The target is a DUF3572 domain-containing protein from Alphaproteobacteria: MPKDNDRGRGAPLETARQLALDALLFLAGDTLRITKFLNVTGMEAATLRERARDDETLIAVLEYLLADETLLFVFAANGSHRPDEVAPALERLQREGDMSGGRR

The starting design is a 76-residue minibinder: RRFRRFSRYFRGIRRLFLEGRRRRARAGSAPVRLNGLNDPRTRRFLRRLYLDIKEIVLEYYRDNGNEPYYRRLLAQ

Predicted structure:
């Protein structure tokens, strides 16, 4: 049976990245929310701009939502997502990072 | 809530926080703090940040074949 990963894109990894990017955009659209995120992660705003695509950044975004149930619910309601989609997305991104074997 | 307890458990937030401390210590630079949300420089930078993130999101939706969403997001 052939493996058609490239032709069947929609795999859980890309779905997890898309969800995390939606969450990052949700935070960035509110000045207070994005400022708190930067403070909690210790990231400078310029660093977030450069690393927004990095899975490490996206992991931190999803962790941040899972640690704040009220914010998680607001994100899910605004973005047509279920709150229970966030933890599986985080787990998928963590698994990808573990399998990649620690680059830079 | 007990946000600090959860961040001790979450690897990603902890790693970014430690990297930020090491980078500042090695470079000798102070972090850019976003104090005072009425500061025009701060607001301009946060707007640019939002637009950069929006463009990344658009690229993902375009690559996944979600062209109508891509067009709506551009119009904002």
């Amino acid at each position: 049976m052939p493996k058609d990963n490239d032709r069947g894109r929609g795999a859980p990894l890309e779905t997890a990245r898309q969800l995390a990017l939606d969450a990052l955009l949700f935070l960035a659209g509110d000045t207070l929310r994005i400022t708190k995120f930067l403070n909690v992660t210790g990231m400078e705003a310029a660093t977030l701009r450069e690393r927004a695509r990095d899975d490490e950044t996206l992991i931190a975004v999803l962790e941040y939502l899972l640690a704040d149930e009220t914010l998680l619910f607001v994100f899910a309601a605004n973005g047509s997502h279920r709150p229970d989609e966030v933890a599986p997305a985080l787990e998928r991104l963590q698994r990808e990072g573990d399998m990649s074997g620690g680059r830079r | 809530r007990r946000f600090r307890r959860f961040s001790r458990y979450f690897r990603g937030i902890r790693r970014l926080f430690l990297e930020g401390r090491r980078r500042r210590a090695r470079a000798g630079s102070a972090p850019v703090r976003l104090n005072g949300l009425n500061d025009p420089r701060t607001r301009r930078f946060l707007r640019r940040l939002y637009l950069d993130i929006k463009e990344i999101v658009l690229e993902y939706y375009r690559d996944n074949g979600n062209e109508p969403y891509y067009r709506r997001l551009l119009a904002q």

The site is mostly helical. The binder's first helix lies against target V40 to M43 and E56 to Y64. Its second helix covers a nonpolar patch around target L21, L24, L25 and A28, bordered by the charged D22, R49 and R53.

All structures and binding changes here come from a model's predictions, not from measurements. Each variant makes one or more swaps in the baseline, the best binder so far, and is compared with it.

What does L16H do, given that binder L16 rests against target M43 from the first helix?

Predicted affinity stays about the same, and the baseline stands. H16 finds no lasting partner, the binder shifts, and binder R11 and G12 lose their backbone hydrogen bonds to target E63. The contacts do not explain why this costs so little.

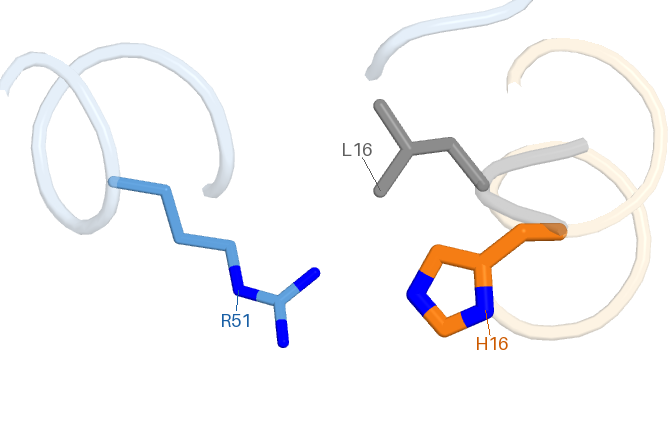
L16H near target R51, with the old binder overlaid on the new pose, the old side chain gray, the new one orange and target residues blue. Throughout, dashed lines are the polar contacts of just the one model drawn; the description keeps to bonds found in a majority of the models.

What follows from F3L, I13H and N64E? Binder F3 has no steady contact, I13 nestles among target V40, T41, A60, E63 and Y64, and binder N64 grazes target E14 and Q18.

The variant is predicted to bind about as well and is set aside. In a shifted pose, L3 meets target E69 and F73, H13 moves to target L90, and E64 sits near the like-charged target E14. New packing may offset the lost contacts.

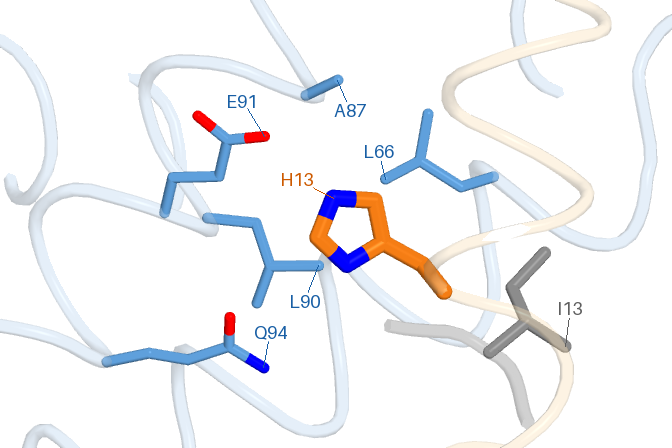
I13H with target L66, A87, L90, E91 and Q94, the old binder overlaid on the new pose.

How does L46A fare, shortening a second-helix side chain that touches target T31 and I34?

Predicted binding is essentially unchanged, so L46 stays. Alanine still reaches target T31, while binder L49 takes up the contact with target I34, which may compensate.

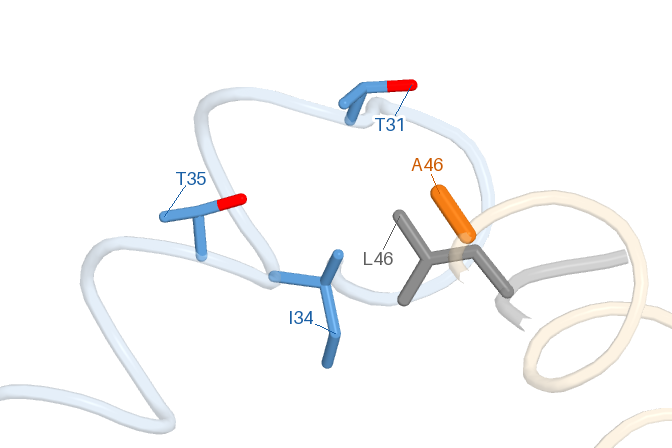
L46A beside target T31, I34 and T35.

What about F10P, just before the first helix, where the phenylalanine leans on target A67?

This swap is predicted to stabilize the complex and enters the baseline. P10 lies against target E63, binder Y9 gains target V40, and binder Y60 hydrogen-bonds to target E14, although binder R11 loses its backbone bond to target E63. Proline restricts the backbone and may steady the entry into the helix.

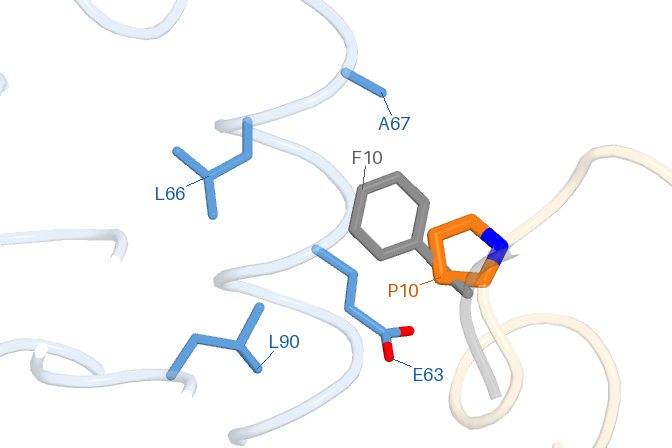
F10P among target E63, L66, A67 and L90.

What happens with V32L and N64Q? Binder V32 touches target T35 from a loop, and binder N64 skims target E14 and Q18.

Predicted affinity holds level, and neither swap is kept. L32 retains target T35 and adds a backbone hydrogen bond to target N39, while Q64 remains peripheral. Both swaps preserve the side chain's character, which may explain the tolerance.

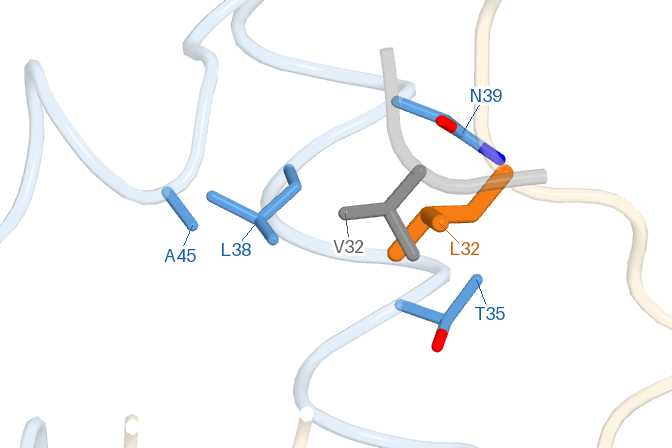
V32L with target T35, L38, N39 and A45.

How do I13V, G20N and Y60S act together? Binder I13 sits between target V40, T41, A60, E63 and Y64, and binder G20 brushes target G42. Binder Y60 hydrogen-bonds to target E14 and lies along target R17, Q18 and L21.

The variant is predicted to bind better, and all three swaps carry forward. V13 keeps target V40, A60 and its backbone bond to target E63, and S60 hydrogen-bonds to target Q18. N20 bonds to the backbone of target T41 and contacts target G42 and M43. That added grip is a plausible cause, though no swap is tested alone.

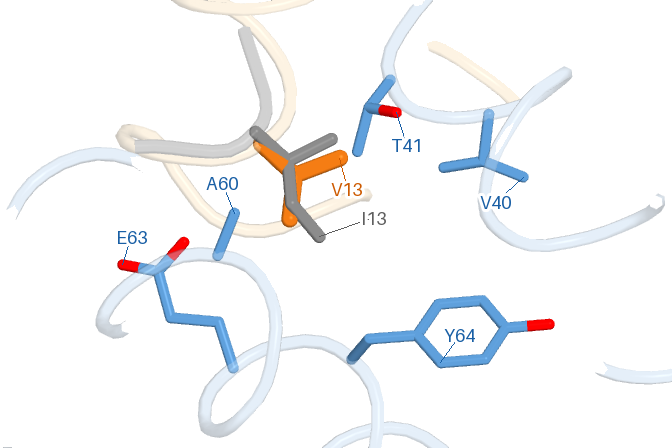
I13V among target V40, T41, A60, E63 and Y64.

What comes of P10Y and F17Q? Binder P10 touches target E63, while binder F17 covers target T41 and G42 and shares a backbone hydrogen bond with that threonine.

Predicted binding hardly moves, leaving the baseline in place. Y10 has no stable partner, and Q17 touches target V40 instead. Several contacts disappear, with no clear reason why their loss is tolerated.

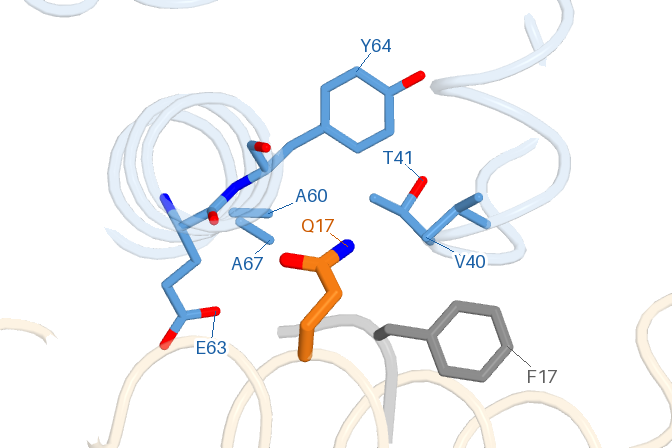
F17Q near target V40, T41, E63 and Y64, the old binder overlaid on the new pose.

What does G12Q do at a glycine whose backbone hydrogen-bonds to target E63?

The complex is predicted to be about as stable, and glycine stays. Q12 keeps the bond and adds packing against target E56, I59 and A60. Binder Y9, L16 and F17 each lose a contact, perhaps cancelling the gain.

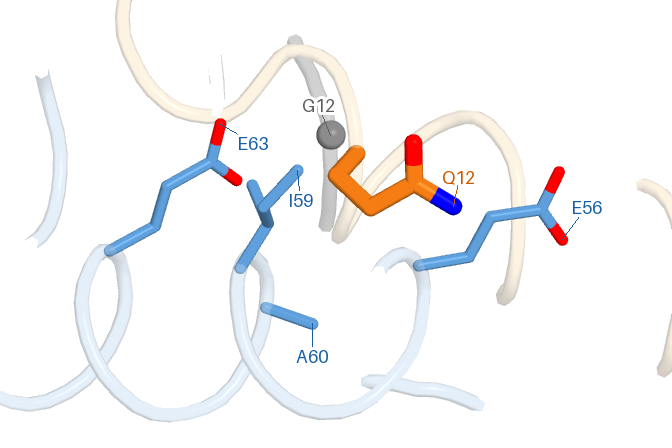
G12Q beside target E56, I59, A60 and E63.

How does a variant with S29D, L37A and L49N compare? Binder S29 has no regular partner, L37 touches target T31 and L32, and binder L49 contacts target I34, A45, L48 and R49.

Predicted affinity is similar, and the swaps are dropped. D29 approaches the like-charged target E44, A37 makes only glancing contact, and N49 trades packing for a hydrogen bond to the backbone of target A45. Gains elsewhere, including a bond from binder N20 to target R51, may make up the difference.

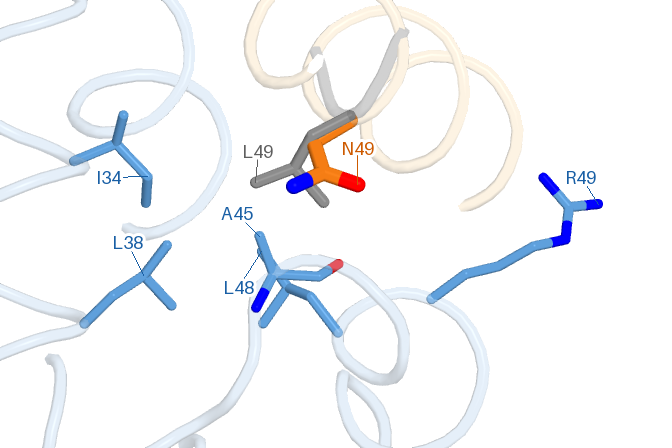
L49N among target I34, L38, A45, L48 and R49.

What is the effect of R24Y with Y61K? Binder R24 hydrogen-bonds to the backbone of target G42, while binder Y61 rests on target Q18 and bonds to target D22.

The pair is predicted to diminish binding and is not kept. Yet Y24 preserves the backbone bond, and K61 forms a hydrogen bond to target Q18 and a salt bridge with target D22. Those polar contacts may not replace an aromatic ring's packing, although either swap could be responsible.

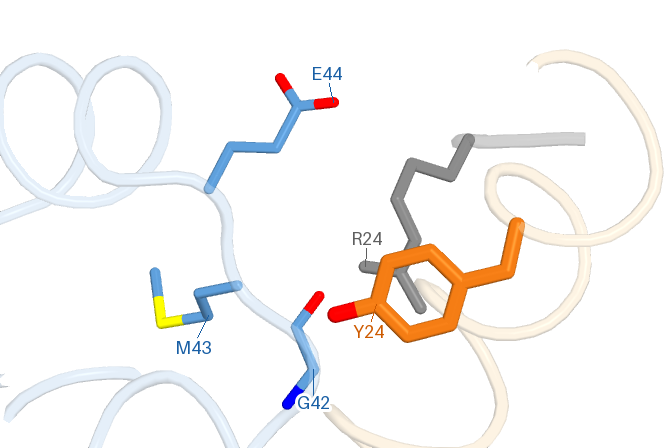
R24Y beside target G42, M43 and E44.

What results from Y9I, L16S and Y61Q? Binder Y9 touches target V40, binder L16 lies against target T41, M43 and E56, and binder Y61 engages target Q18 and D22.

Predicted affinity falls sharply, so the baseline stands. I9 and S16 lose steady contact, Q61 only grazes target Q18, and the pose shifts, breaking contacts with target E63. Removing packing from both main helices at once may be more than the interface can absorb.

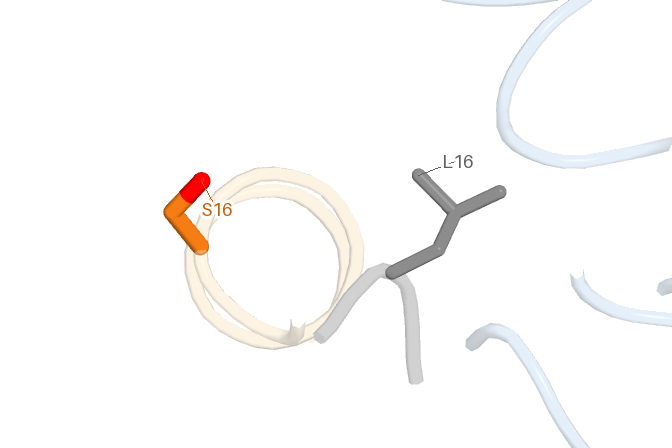
L16S, the old binder overlaid on the new pose, with no target residue close enough to draw.

What do F17L, D52L and Y61L bring? Binder F17 covers target T41 and G42, binder D52 forms a salt bridge with target R49, and binder Y61 contacts target Q18 and D22.

This variant is predicted to bind far worse and is discarded. The leucines still touch target T41, R49 and Q18, respectively, but the salt bridge and the hydrogen bond to target D22 are gone. Nonpolar side chains probably serve these charged partners poorly.

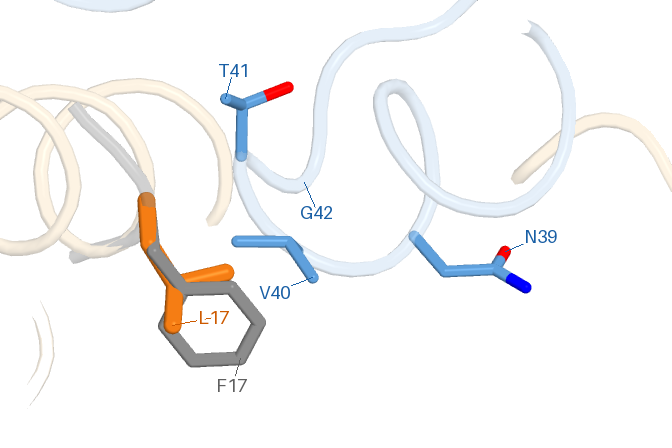
F17L with target N39, V40, T41 and G42.

How do P10E and E59D fare, where binder P10 meets target E63 and binder E59 pairs with target R53?

There is little change in predicted binding, and neither is adopted. D59 keeps the salt bridge despite its shorter reach. E10 moves to target A67 and binder Y9 to target L66 and A67, suggesting that this loop can settle in more than one way.

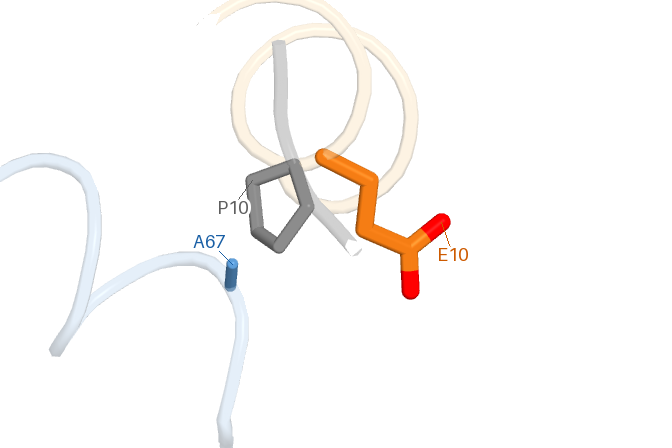
P10E near target A67, the old binder overlaid on the new pose.

What about R24L and S60H? Binder R24 hydrogen-bonds to the backbone of target G42, and binder S60 to target Q18.

Together they are predicted to destabilize the complex, and the baseline holds. H60 lies against target Q18 and L21, while L24 scarcely reaches target E44. Leucine's side chain cannot donate arginine's hydrogen bond, a possible cause that cannot be separated from the histidine's effect.

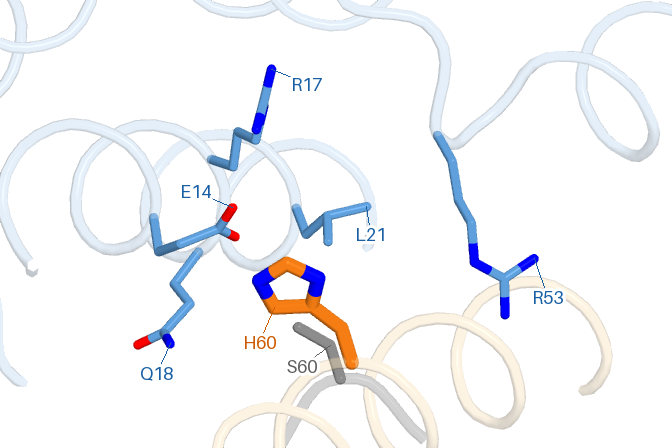
S60H among target E14, R17, Q18, L21 and R53.

What happens with P31L and Y69R? Binder P31 is a loop residue without a steady partner, and Y69, in the third helix, touches target S80.

Predicted affinity rises, and both swaps join the baseline. L31 settles against target N39, G42 and M43, while R69 hydrogen-bonds to the backbones of target G79 and S80. The gain could come from leucine covering more surface, from arginine reaching backbone carbonyls, or from both.

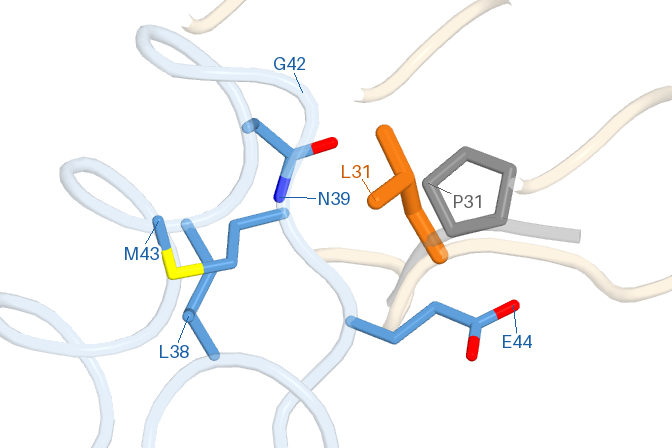
P31L beside target L38, N39, G42, M43 and E44.

How do F17W, A30P and L34E compare? Binder F17 sits on target T41 and G42, binder A30 brushes target E44, and binder L34 touches target T35.

The variant is predicted to bind worse and is left behind. W17 keeps target T41 but loses G42, P30 has no lasting contact, and E34 meets target T35 and K36. Binder R24 and L31 also lose packing against target E44 and M43, so the fit around that target loop may be disturbed.

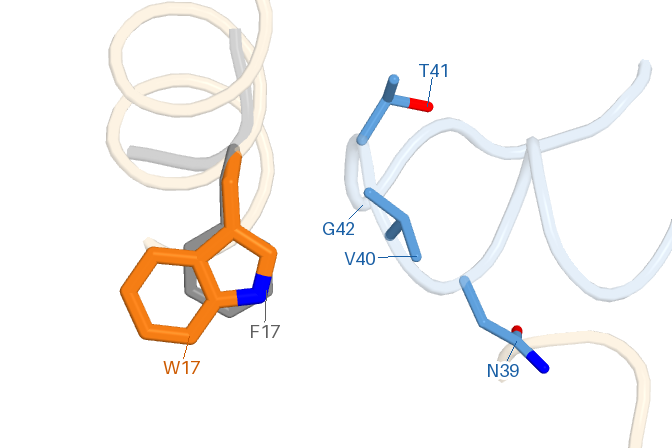
F17W with target N39, V40, T41 and G42.

What does Y9I do alone, replacing the tyrosine that touches target V40?

Predicted binding is about the same, and Y9 stays. I9 has no steady contact, while binder R69 gains a salt bridge with target D22. This suggests that the earlier large loss involving Y9I owes more to L16S, Y61Q or the combination, though the baseline has since changed.

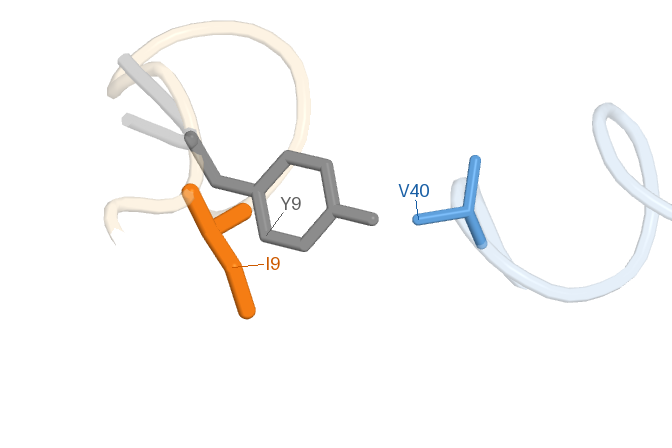
Y9I near target V40.

What follows from G12Q, A27K and L34E? The backbone of binder G12 bonds to target E63, binder A27 has no regular partner, and binder L34 rests on target T35.

Predicted affinity remains level, and the baseline is unchanged. None of the new residues holds a contact, the pose shifts, and binder V13 leaves target A60 and E63. The contacts do not explain the tolerance, but it hints that L34E alone does not account for the loss seen alongside F17W and A30P.

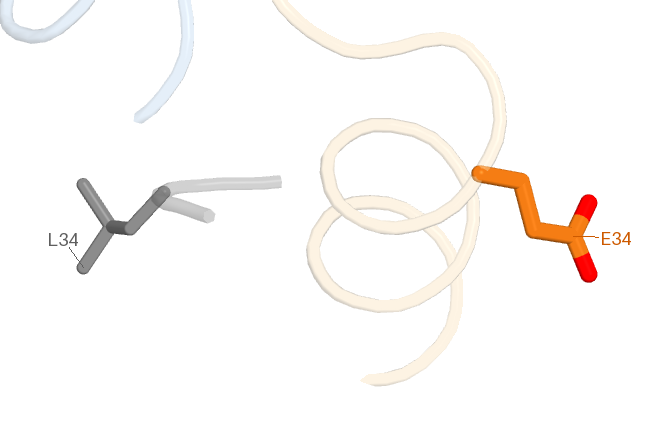
L34E, the old binder overlaid on the new pose, with no target residue near enough to show.

What is the effect of R4L and Y50L? Binder R4 makes no steady contact, while Y50 spans target L25, A28 and G29 from the second helix.

The pair is predicted to diminish binding greatly and is not kept. L4 also lacks a partner, and L50 reaches only target A28. Losing the broad ring over small target residues is the likelier cause, although Y50L is not tested alone.

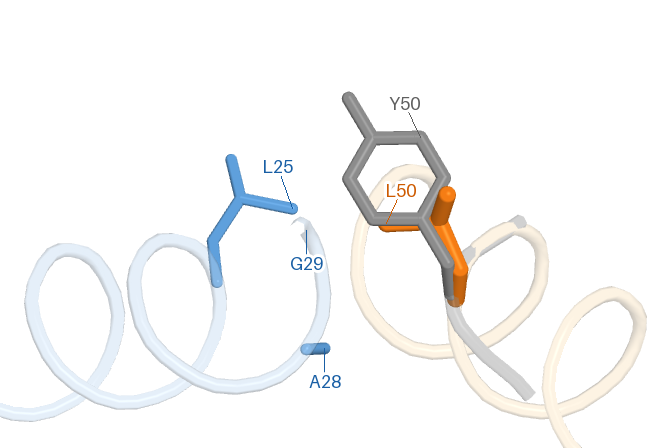
Y50L beside target L25, A28 and G29.

The best design overall carries F10P, I13V, G20N, P31L, Y60S and Y69R, and is predicted to bind far better than the start, with a confidently modelled interface: RRFRRFSRYPRGVRRLFLENRRRRARAGSALVRLNGLNDPRTRRFLRRLYLDIKEIVLESYRDNGNEPRYRRLLAQ

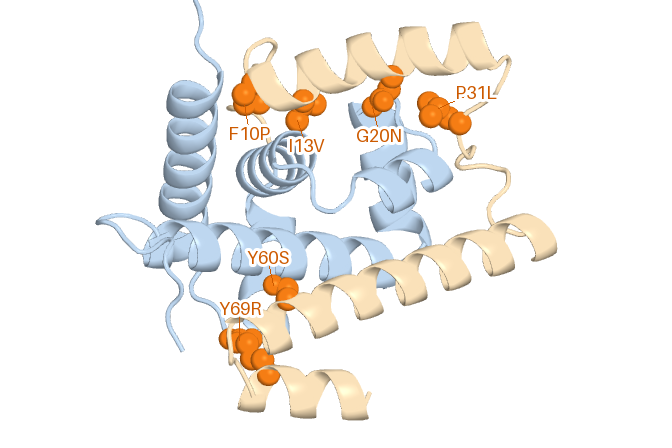
The whole final complex, with the target pale blue, the binder pale orange and side chains that differ from the start as orange spheres.

For this target, the predictions favor a second helix with nonpolar I53 and V57 over the target's L21, L24 and L25 patch, an aromatic Y50 across target A28 and G29, and a Y61 that both packs and hydrogen-bonds at target Q18 and D22. Acidic residues at binder positions 52 and 59 complement target R49 and R53.

They also favor enclosing target T41 to E44 with nonpolar binder L16, F17 and L31 and the hydrogen-bond donors N20 and R24, while binder R69 reaches the backbone of target G79 and S80. Proline at binder position 10 is the only predicted gain traced to a single swap. Binder positions 9, 12 and 46 tolerate the single swaps tried.

The predictions argue against giving up binder Y50, Y61 or R24: every variant replacing one is predicted to bind worse, though always with other swaps present. They likewise discourage putting leucine where a polar side chain meets a target charge or backbone carbonyl.